# Tuning a nanobody against a nuclear transport factor 2 family protein

The target is a nuclear transport factor 2 family protein from Burkholderiaceae, possibly a single domain of it.

Target sequence: MQTNTTVVQTFYDSLATGDLAKALSCLDENIEWITMWDYRANGRGPDAVAEGVLKPFVTDWKQAALVPDRFVAQDDSVISLGRFDLVHAVTGKRAVGRYAHAWTVKGGRIVRFEQFIDTLAVKNASH

Starting nanobody: EVQLVESGGGVVQPGGSLRLSCVASRITVSIDFMAWYRQTPGNQRDWLATIISNDNTRYADSVKGRFTVSRDNAKNTVYLQMNSLRPEDTALYYCRDVFKGYWGQGTLVTVSS

Here is the predicted structure of the unmutated complex.
Amino acid sequence: MQTNTTVVQTFYDSLATGDLAKALSCLDENIEWITMWDYRANGRGPDAVAEGVLKPFVTDWKQAALVPDRFVAQDDSVISLGRFDLVHAVTGKRAVGRYAHAWTVKGGRIVRFEQFIDTLAVKNASH
Amino acid sequence: EVQLVESGGGVVQPGGSLRLSCVASRITVSIDFMAWYRQTPGNQRDWLATIISNDNTRYADSVKGRFTVSRDNAKNTVYLQMNSLRPEDTALYYCRDVFKGYWGQGTLVTVSS
């Protein structure tokens, strides 16, 4: 039996290992993906997430660790707190900080994602 | 229409090496995000490696240190160098366009003594 936290953990694990297709397979076809940084989904669905968020993110960040260290789950909601540790592919600069992610999971699929992140740390490393 | 063609499979003894190639039939101007998988009969395809660039690659633990993925943009080709091959590496090997989901037809690797 797959819990909502397990679905979210699968997404993080897939990103961390580099199995990006598996990460996308966790997403509902109408997922709403809301970010605080500049990488944004233009519309709903896994294709919008892939084009607006995952592709530019993995291209820009040669070393990209998003490591959850705390989950709070209730009903459909999973809140993940963790750290990011990113190395920019062009500048070589490192962005290190903490994030909060709000996930909504229904029927074993992620239907909504909302990011809260230190955008200054990310922006400073990209220049 | 993008078509992926794998080649380089064959029969090799344990400890041997092979290099697989994956060629896209059409050149795209966008970044190719490519991955290698393998499949044994009756099982799901197992992820092995992903390449974003020659300096940005990831590997499954089962092949780390033995397999190396690389890309030659001039030839529109992705390679999988497989070293120290073992009988359990016997499988049908596929390349995949990660984001568009295209699969190749596969190339068979047999490792037997």

The site spans two stretches of helix and loop on the target, L15 to K22 and roughly K55 to A64. All structures and binding changes here are computed, not measured. Numbering runs sequentially along each chain, without an antibody scheme. Substitutions are always in the binder, and each variant is made from and compared with the working design, the best so far.

## Variant 1

How would F33W change the binder's predicted engagement with the target?

Result: It weakens engagement greatly. F33, in CDR1, rests against target K55 and V58. With tryptophan no reliable complex emerges, perhaps because the double ring needs more room.

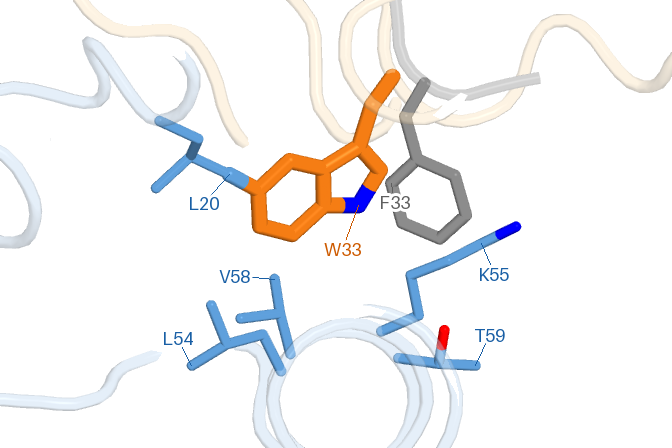
F33W near target K55 and V58, with the old side chain gray, the new one orange and target residues blue. Each close-up shows one of several predicted models, with close polar atoms joined by dashes; only those that persist from model to model count as bonds in the text.

## Variant 2

True or false: I52E with F99T makes a weaker predicted binder.

Result: True, much weaker. I52 in CDR2 contacts target V58, while F99 in CDR3 covers target L20, L24, A50, L54 and K55. The variant has no dependable placement. Both substitutions bring polar groups to largely nonpolar contacts, so either could be responsible.

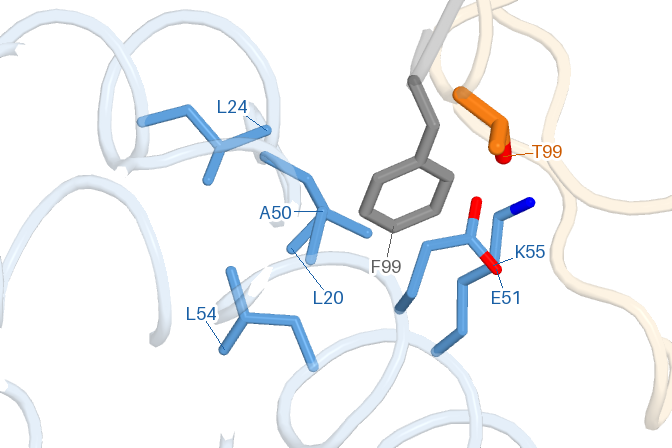
F99T, overlaid on the earlier pose, near target L20, L24 and L54.

## Variant 3

Do I52T, V98F and F99S make the modelled association less stable?

Result: Yes, far less stable, with no trustworthy pose. V98, in CDR3, lies against target L20 and A21. Crowding there, or the loss of hydrophobic surface at binder positions 52 and 99, could explain it.

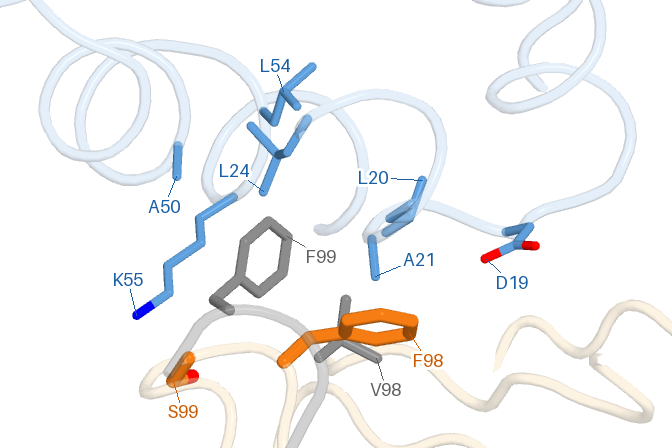
F99S and V98F, overlaid on the earlier pose, near target L20, A21 and L54.

## Variant 4

Categorise F33I with D55F and R96W: is it predicted to be affinity-enhancing, affinity-reducing or affinity-neutral?

Result: Affinity-reducing. Isoleucine only grazes the target K55 and V58 that F33 covered. In CDR2, D55F gives up a faint contact with target K62. In CDR3, W96 meets target A21 more fully than arginine did, and binder D32 gains a salt bridge to target K55. These gains may not repay the lost ring at 33.

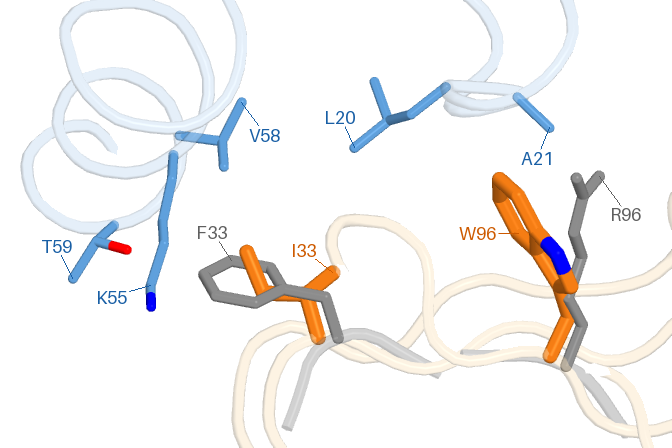
F33I and R96W near target A21, K55 and V58.

## Variant 5

Could N56S, V98L and F99Y give a tighter predicted hold?

Result: No, a much looser one, and the placement is uncertain. N56, in CDR2, hydrogen-bonds to the backbone of target V58, which serine may be too short to reach. Extra bulk at 98 and a hydroxyl at 99 are also suspects.

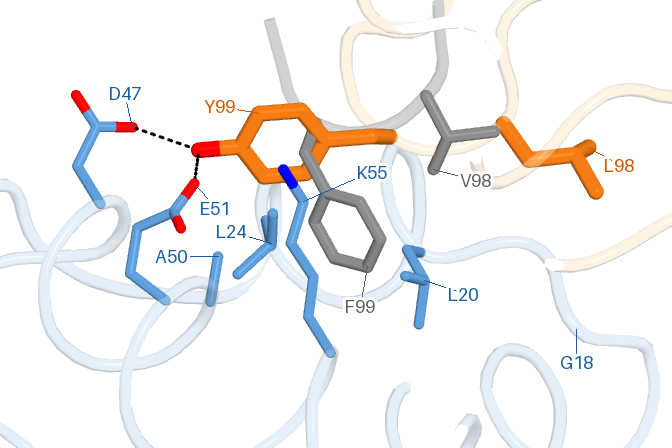
F99Y and V98L near target L20, L24 and K55.

## Variant 6

How would I52V, S53D and F99I change predicted engagement?

Result: They strengthen it. V52 keeps the contact with target V58, and CDR2's D53 brushes target K55 and T59, where serine had no lasting contact. I99 trades phenylalanine's broad patch for target A50 and E51.

Binder D32 gains a salt bridge to target K55, F33 reaches target L20, and framework Y37 adds packing to its hydrogen bond with target D19. CDR2's T50 loses its bond to the target G18 backbone. The credit cannot be divided, and all three substitutions enter the working design.

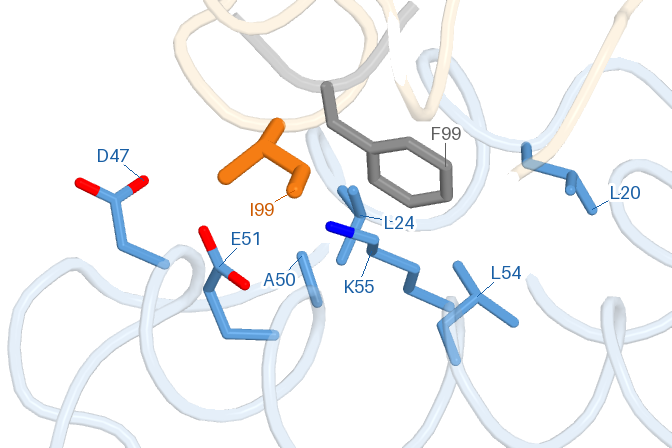
F99I near target A50, E51 and K55.

## Variant 7

True or false: N54D, R58G and K100I together weaken predicted binding.

Result: True, severely, leaving no credible pose. In CDR2, N54 and R58 hydrogen-bond to the backbones of target T59 and W61 respectively, while CDR3's K100 pairs with target D47. Each substitution removes a hydrogen-bond donor, a plausible shared cost.

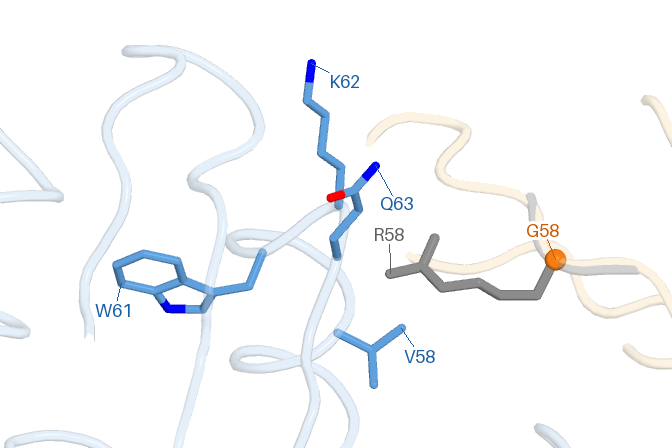
R58G, overlaid on the earlier pose, near target W61 and K62.

## Variant 8

Do D32E and V98M make the modelled association less stable?

Result: Yes, less stable. In CDR1, the longer E32 only skims target K55, losing aspartate's salt bridge. The binder shifts: M98 contacts target G18 and makes backbone hydrogen bonds with target L20 and A21. Binder R96 gains a salt bridge to target D19, but Y37 loses that residue and F33 leaves target L20. The losses apparently dominate.

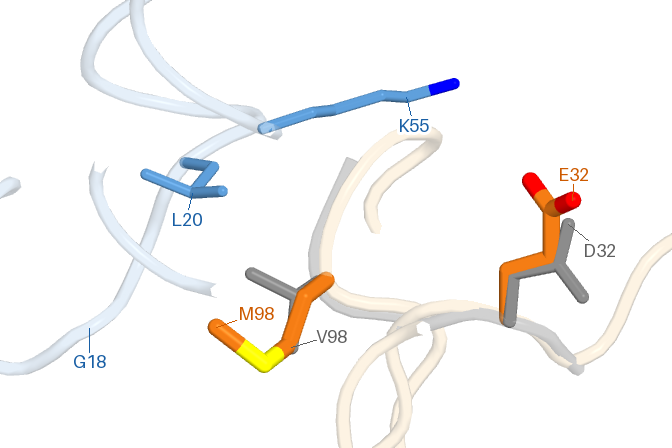
V98M and D32E near target G18, L20 and K55, with the old binder overlaid on the new pose.

## Variant 9

Is F33Y predicted to be affinity-enhancing, affinity-reducing or affinity-neutral?

Result: Strongly affinity-reducing. F33 now sits against target L20 and K55, and one added hydroxyl leaves the complex unresolved. The spot probably has neither room nor a partner for it.

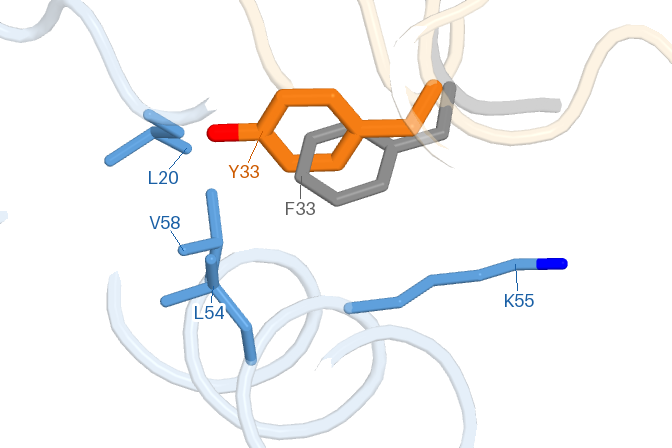
F33Y, overlaid on the earlier pose, near target L20 and K55.

## Variant 10

Could V98W tighten the predicted hold?

Result: No, it is far looser, with no reliable docking. Valine lies close to target L20 and A21, so an indole ring would probably push the partners apart.

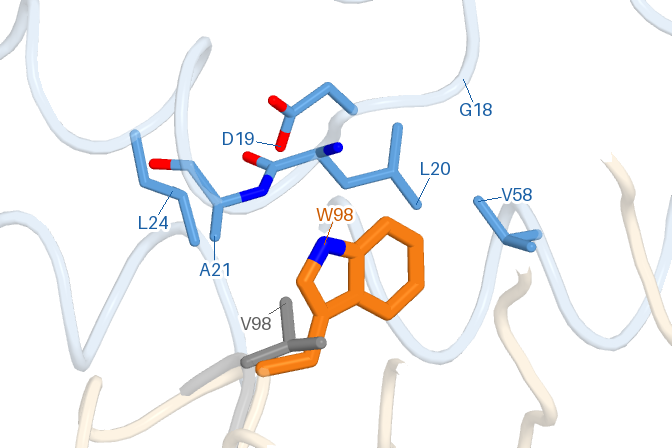
V98W, overlaid on the earlier pose, near target L20 and A21.

## Variant 11

How would N56I, R58Y and V98D change predicted engagement?

Result: They weaken it sharply, and no convincing pose remains. The side chains that bond to the target T59 and W61 backbones are replaced, and a charge arrives where valine met target L20. Any of these could matter.

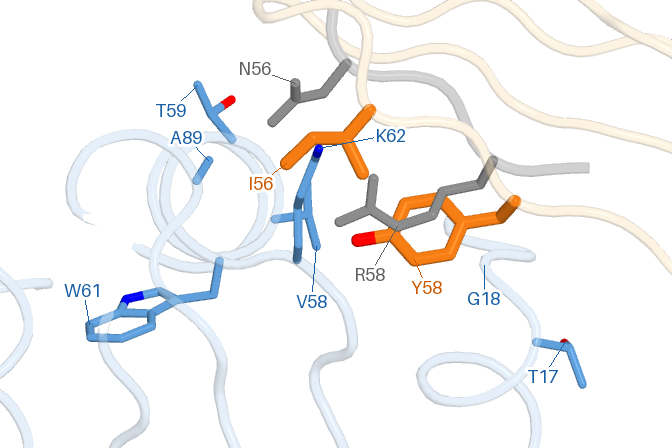
R58Y and N56I near target T59, W61 and K62.

## Variant 12

True or false: D32R makes a weaker predicted binder.

Result: True, far weaker. Arginine forfeits the salt bridge to target K55, which likely repels it, and finds no stable partner. The binder moves, separating R58 from the target W61 backbone and I99 from target E51.

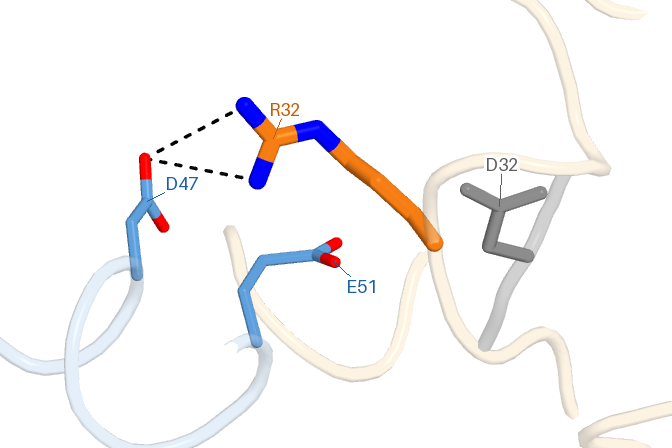
D32R with target D47 and E51, the old binder overlaid on the new pose.

## Variant 13

Does F33R make the modelled association less stable?

Result: Yes, far less stable, without a dependable pose. A positive charge probably suits neither the nonpolar target L20 nor the positive target K55 that phenylalanine touches.

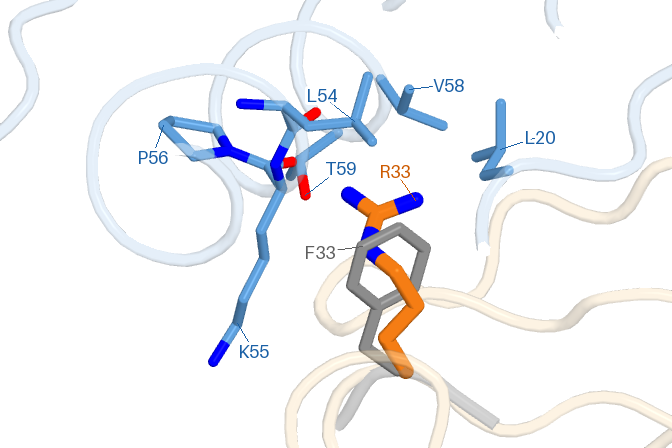
F33R, overlaid on the earlier pose, near target L20 and K55.

## Variant 14

Categorise V98A by its predicted effect: affinity-enhancing, affinity-reducing or affinity-neutral?

Result: Affinity-enhancing. Where valine rested on target L20 and A21, A98 hydrogen-bonds to them backbone to backbone and nestles against target D19. As the pose shifts, binder T50 contacts target G18 and bonds to the target T17 backbone, and N56 bonds to the target V58 backbone. Framework Y37 and W47 lose packing around target D19.

M98 made the same backbone bonds in a weaker variant, so alanine's advantage may be allowing them with little bulk. V98A joins the working design.

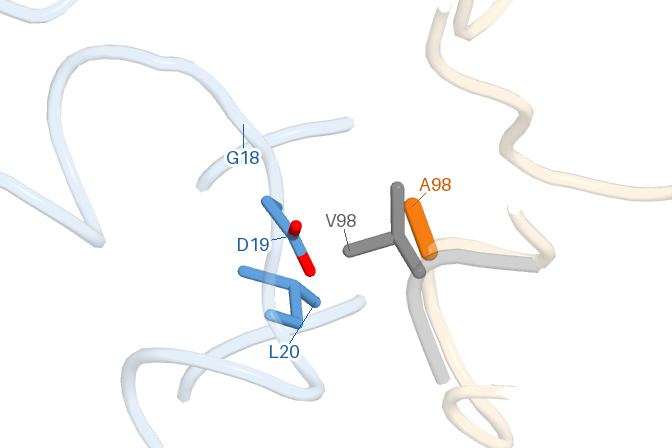
V98A near target G18, D19 and L20, with the old binder overlaid on the new pose.

## Variant 15

Could A98Y with G101W give a tighter predicted hold?

Result: No, a much looser one, with no settled placement. A98 lies against the target backbone, and CDR3's G101 just grazes target A21. Large rings probably obstruct this close approach.

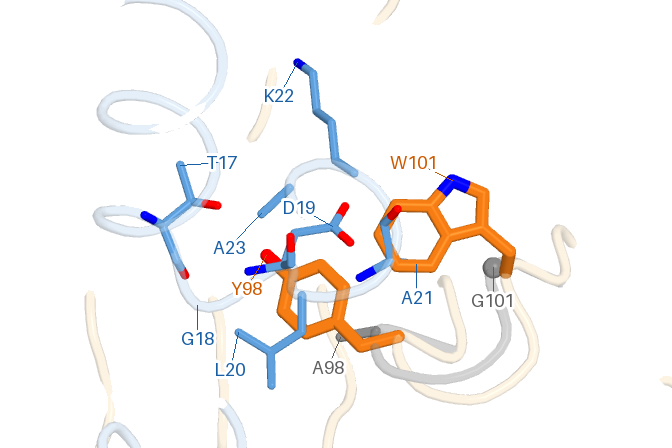
A98Y and G101W, overlaid on the earlier pose, near target D19 through A21.

## Variant 16

How would N56Y, R58L and R96H change predicted engagement?

Result: They weaken it. Y56 still touches target K62 but drops the bonds to the target V58 and T59 backbones. L58 loses the bond to target W61, and H96 exchanges a salt bridge with target D19 for contact with target A21. The binder shifts and Y37 gains contacts, apparently too little to offset these polar losses.

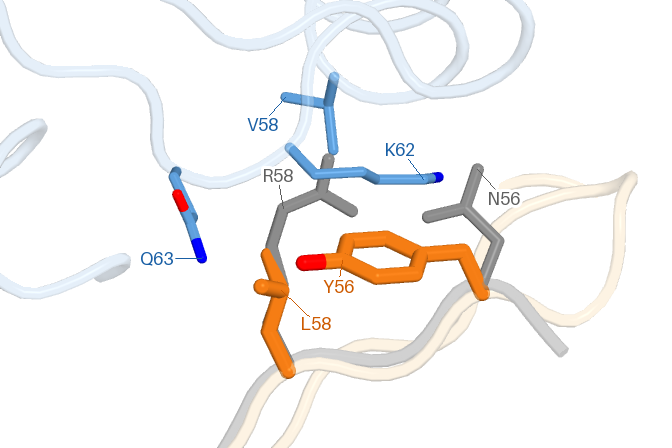
N56Y and R58L near target V58, K62 and Q63, with the old binder overlaid on the new pose.

## Variant 17

True or false: R58W makes a weaker predicted binder.

Result: True, much weaker. Tryptophan lies against target G18, abandoning arginine's bond to the target W61 backbone. Binder N56 loses its bond to target T59, though D53 gains one. This lone substitution suggests that arginine's long, hydrogen-bonding side chain is hard to replace.

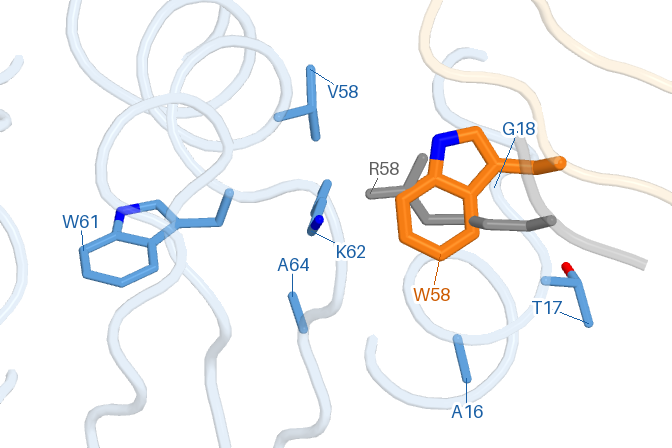
R58W near target G18, W61 and K62.

## Variant 18

Do I31T and N56E make the modelled association less stable?

Result: No, it becomes more stable. In CDR1, T31 lightly touches target K55, where isoleucine had no persistent contact. E56 gives up asparagine's backbone bonds but stays against target K62, whose charge may suit it. Binder V52 gains contact with target V58 and D53 hydrogen-bonds to target T59, while I99 leaves target L20. Neither substitution is isolated, and both are kept.

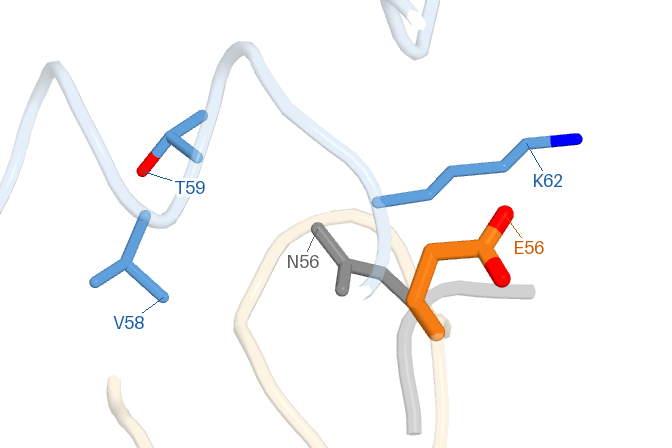
N56E near target V58, T59 and K62.

## What this target wants from a binder

The best design carries I31T, I52V, S53D, N56E, V98A and F99I. It is predicted to bind far better than the start, with a confidently modelled interface.

Final sequence: EVQLVESGGGVVQPGGSLRLSCVASRITVSTDFMAWYRQTPGNQRDWLATIVDNDETRYADSVKGRFTVSRDNAKNTVYLQMNSLRPEDTALYYCRDAIKGYWGQGTLVTVSS

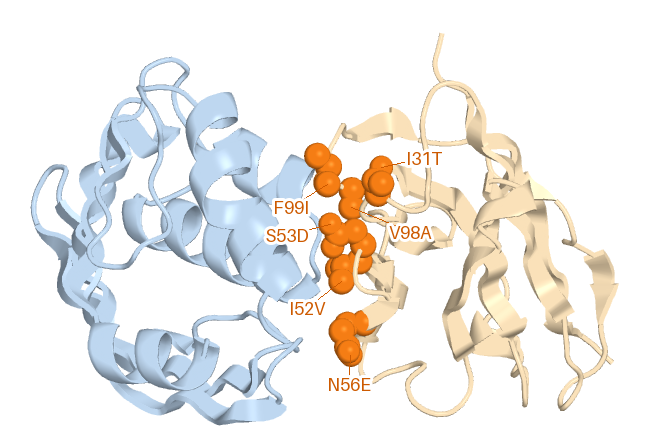
The whole final complex, with the target pale blue, the binder pale orange and side chains that differ from the start as orange spheres.

The predictions favor phenylalanine at binder position 33, against target L20, K55 and V58, and a small alanine at 98, whose backbone pairs with target L20 and A21. They favor aspartate at 32 and arginine at 58, which finally bonds to the target L15 and A16 backbones. Target D19 is held by binder Y37 and R96, and target T17 by W47 and T50.

With less certainty, since these positions changed only in groups, they favor aliphatic side chains at binder 52 and 99 and acidic ones at 53 and 56, facing target T59 and K62. They disfavor larger or more polar side chains at 33, bulk at 98, a positive charge at 32, and trading arginine 58 for an aromatic ring.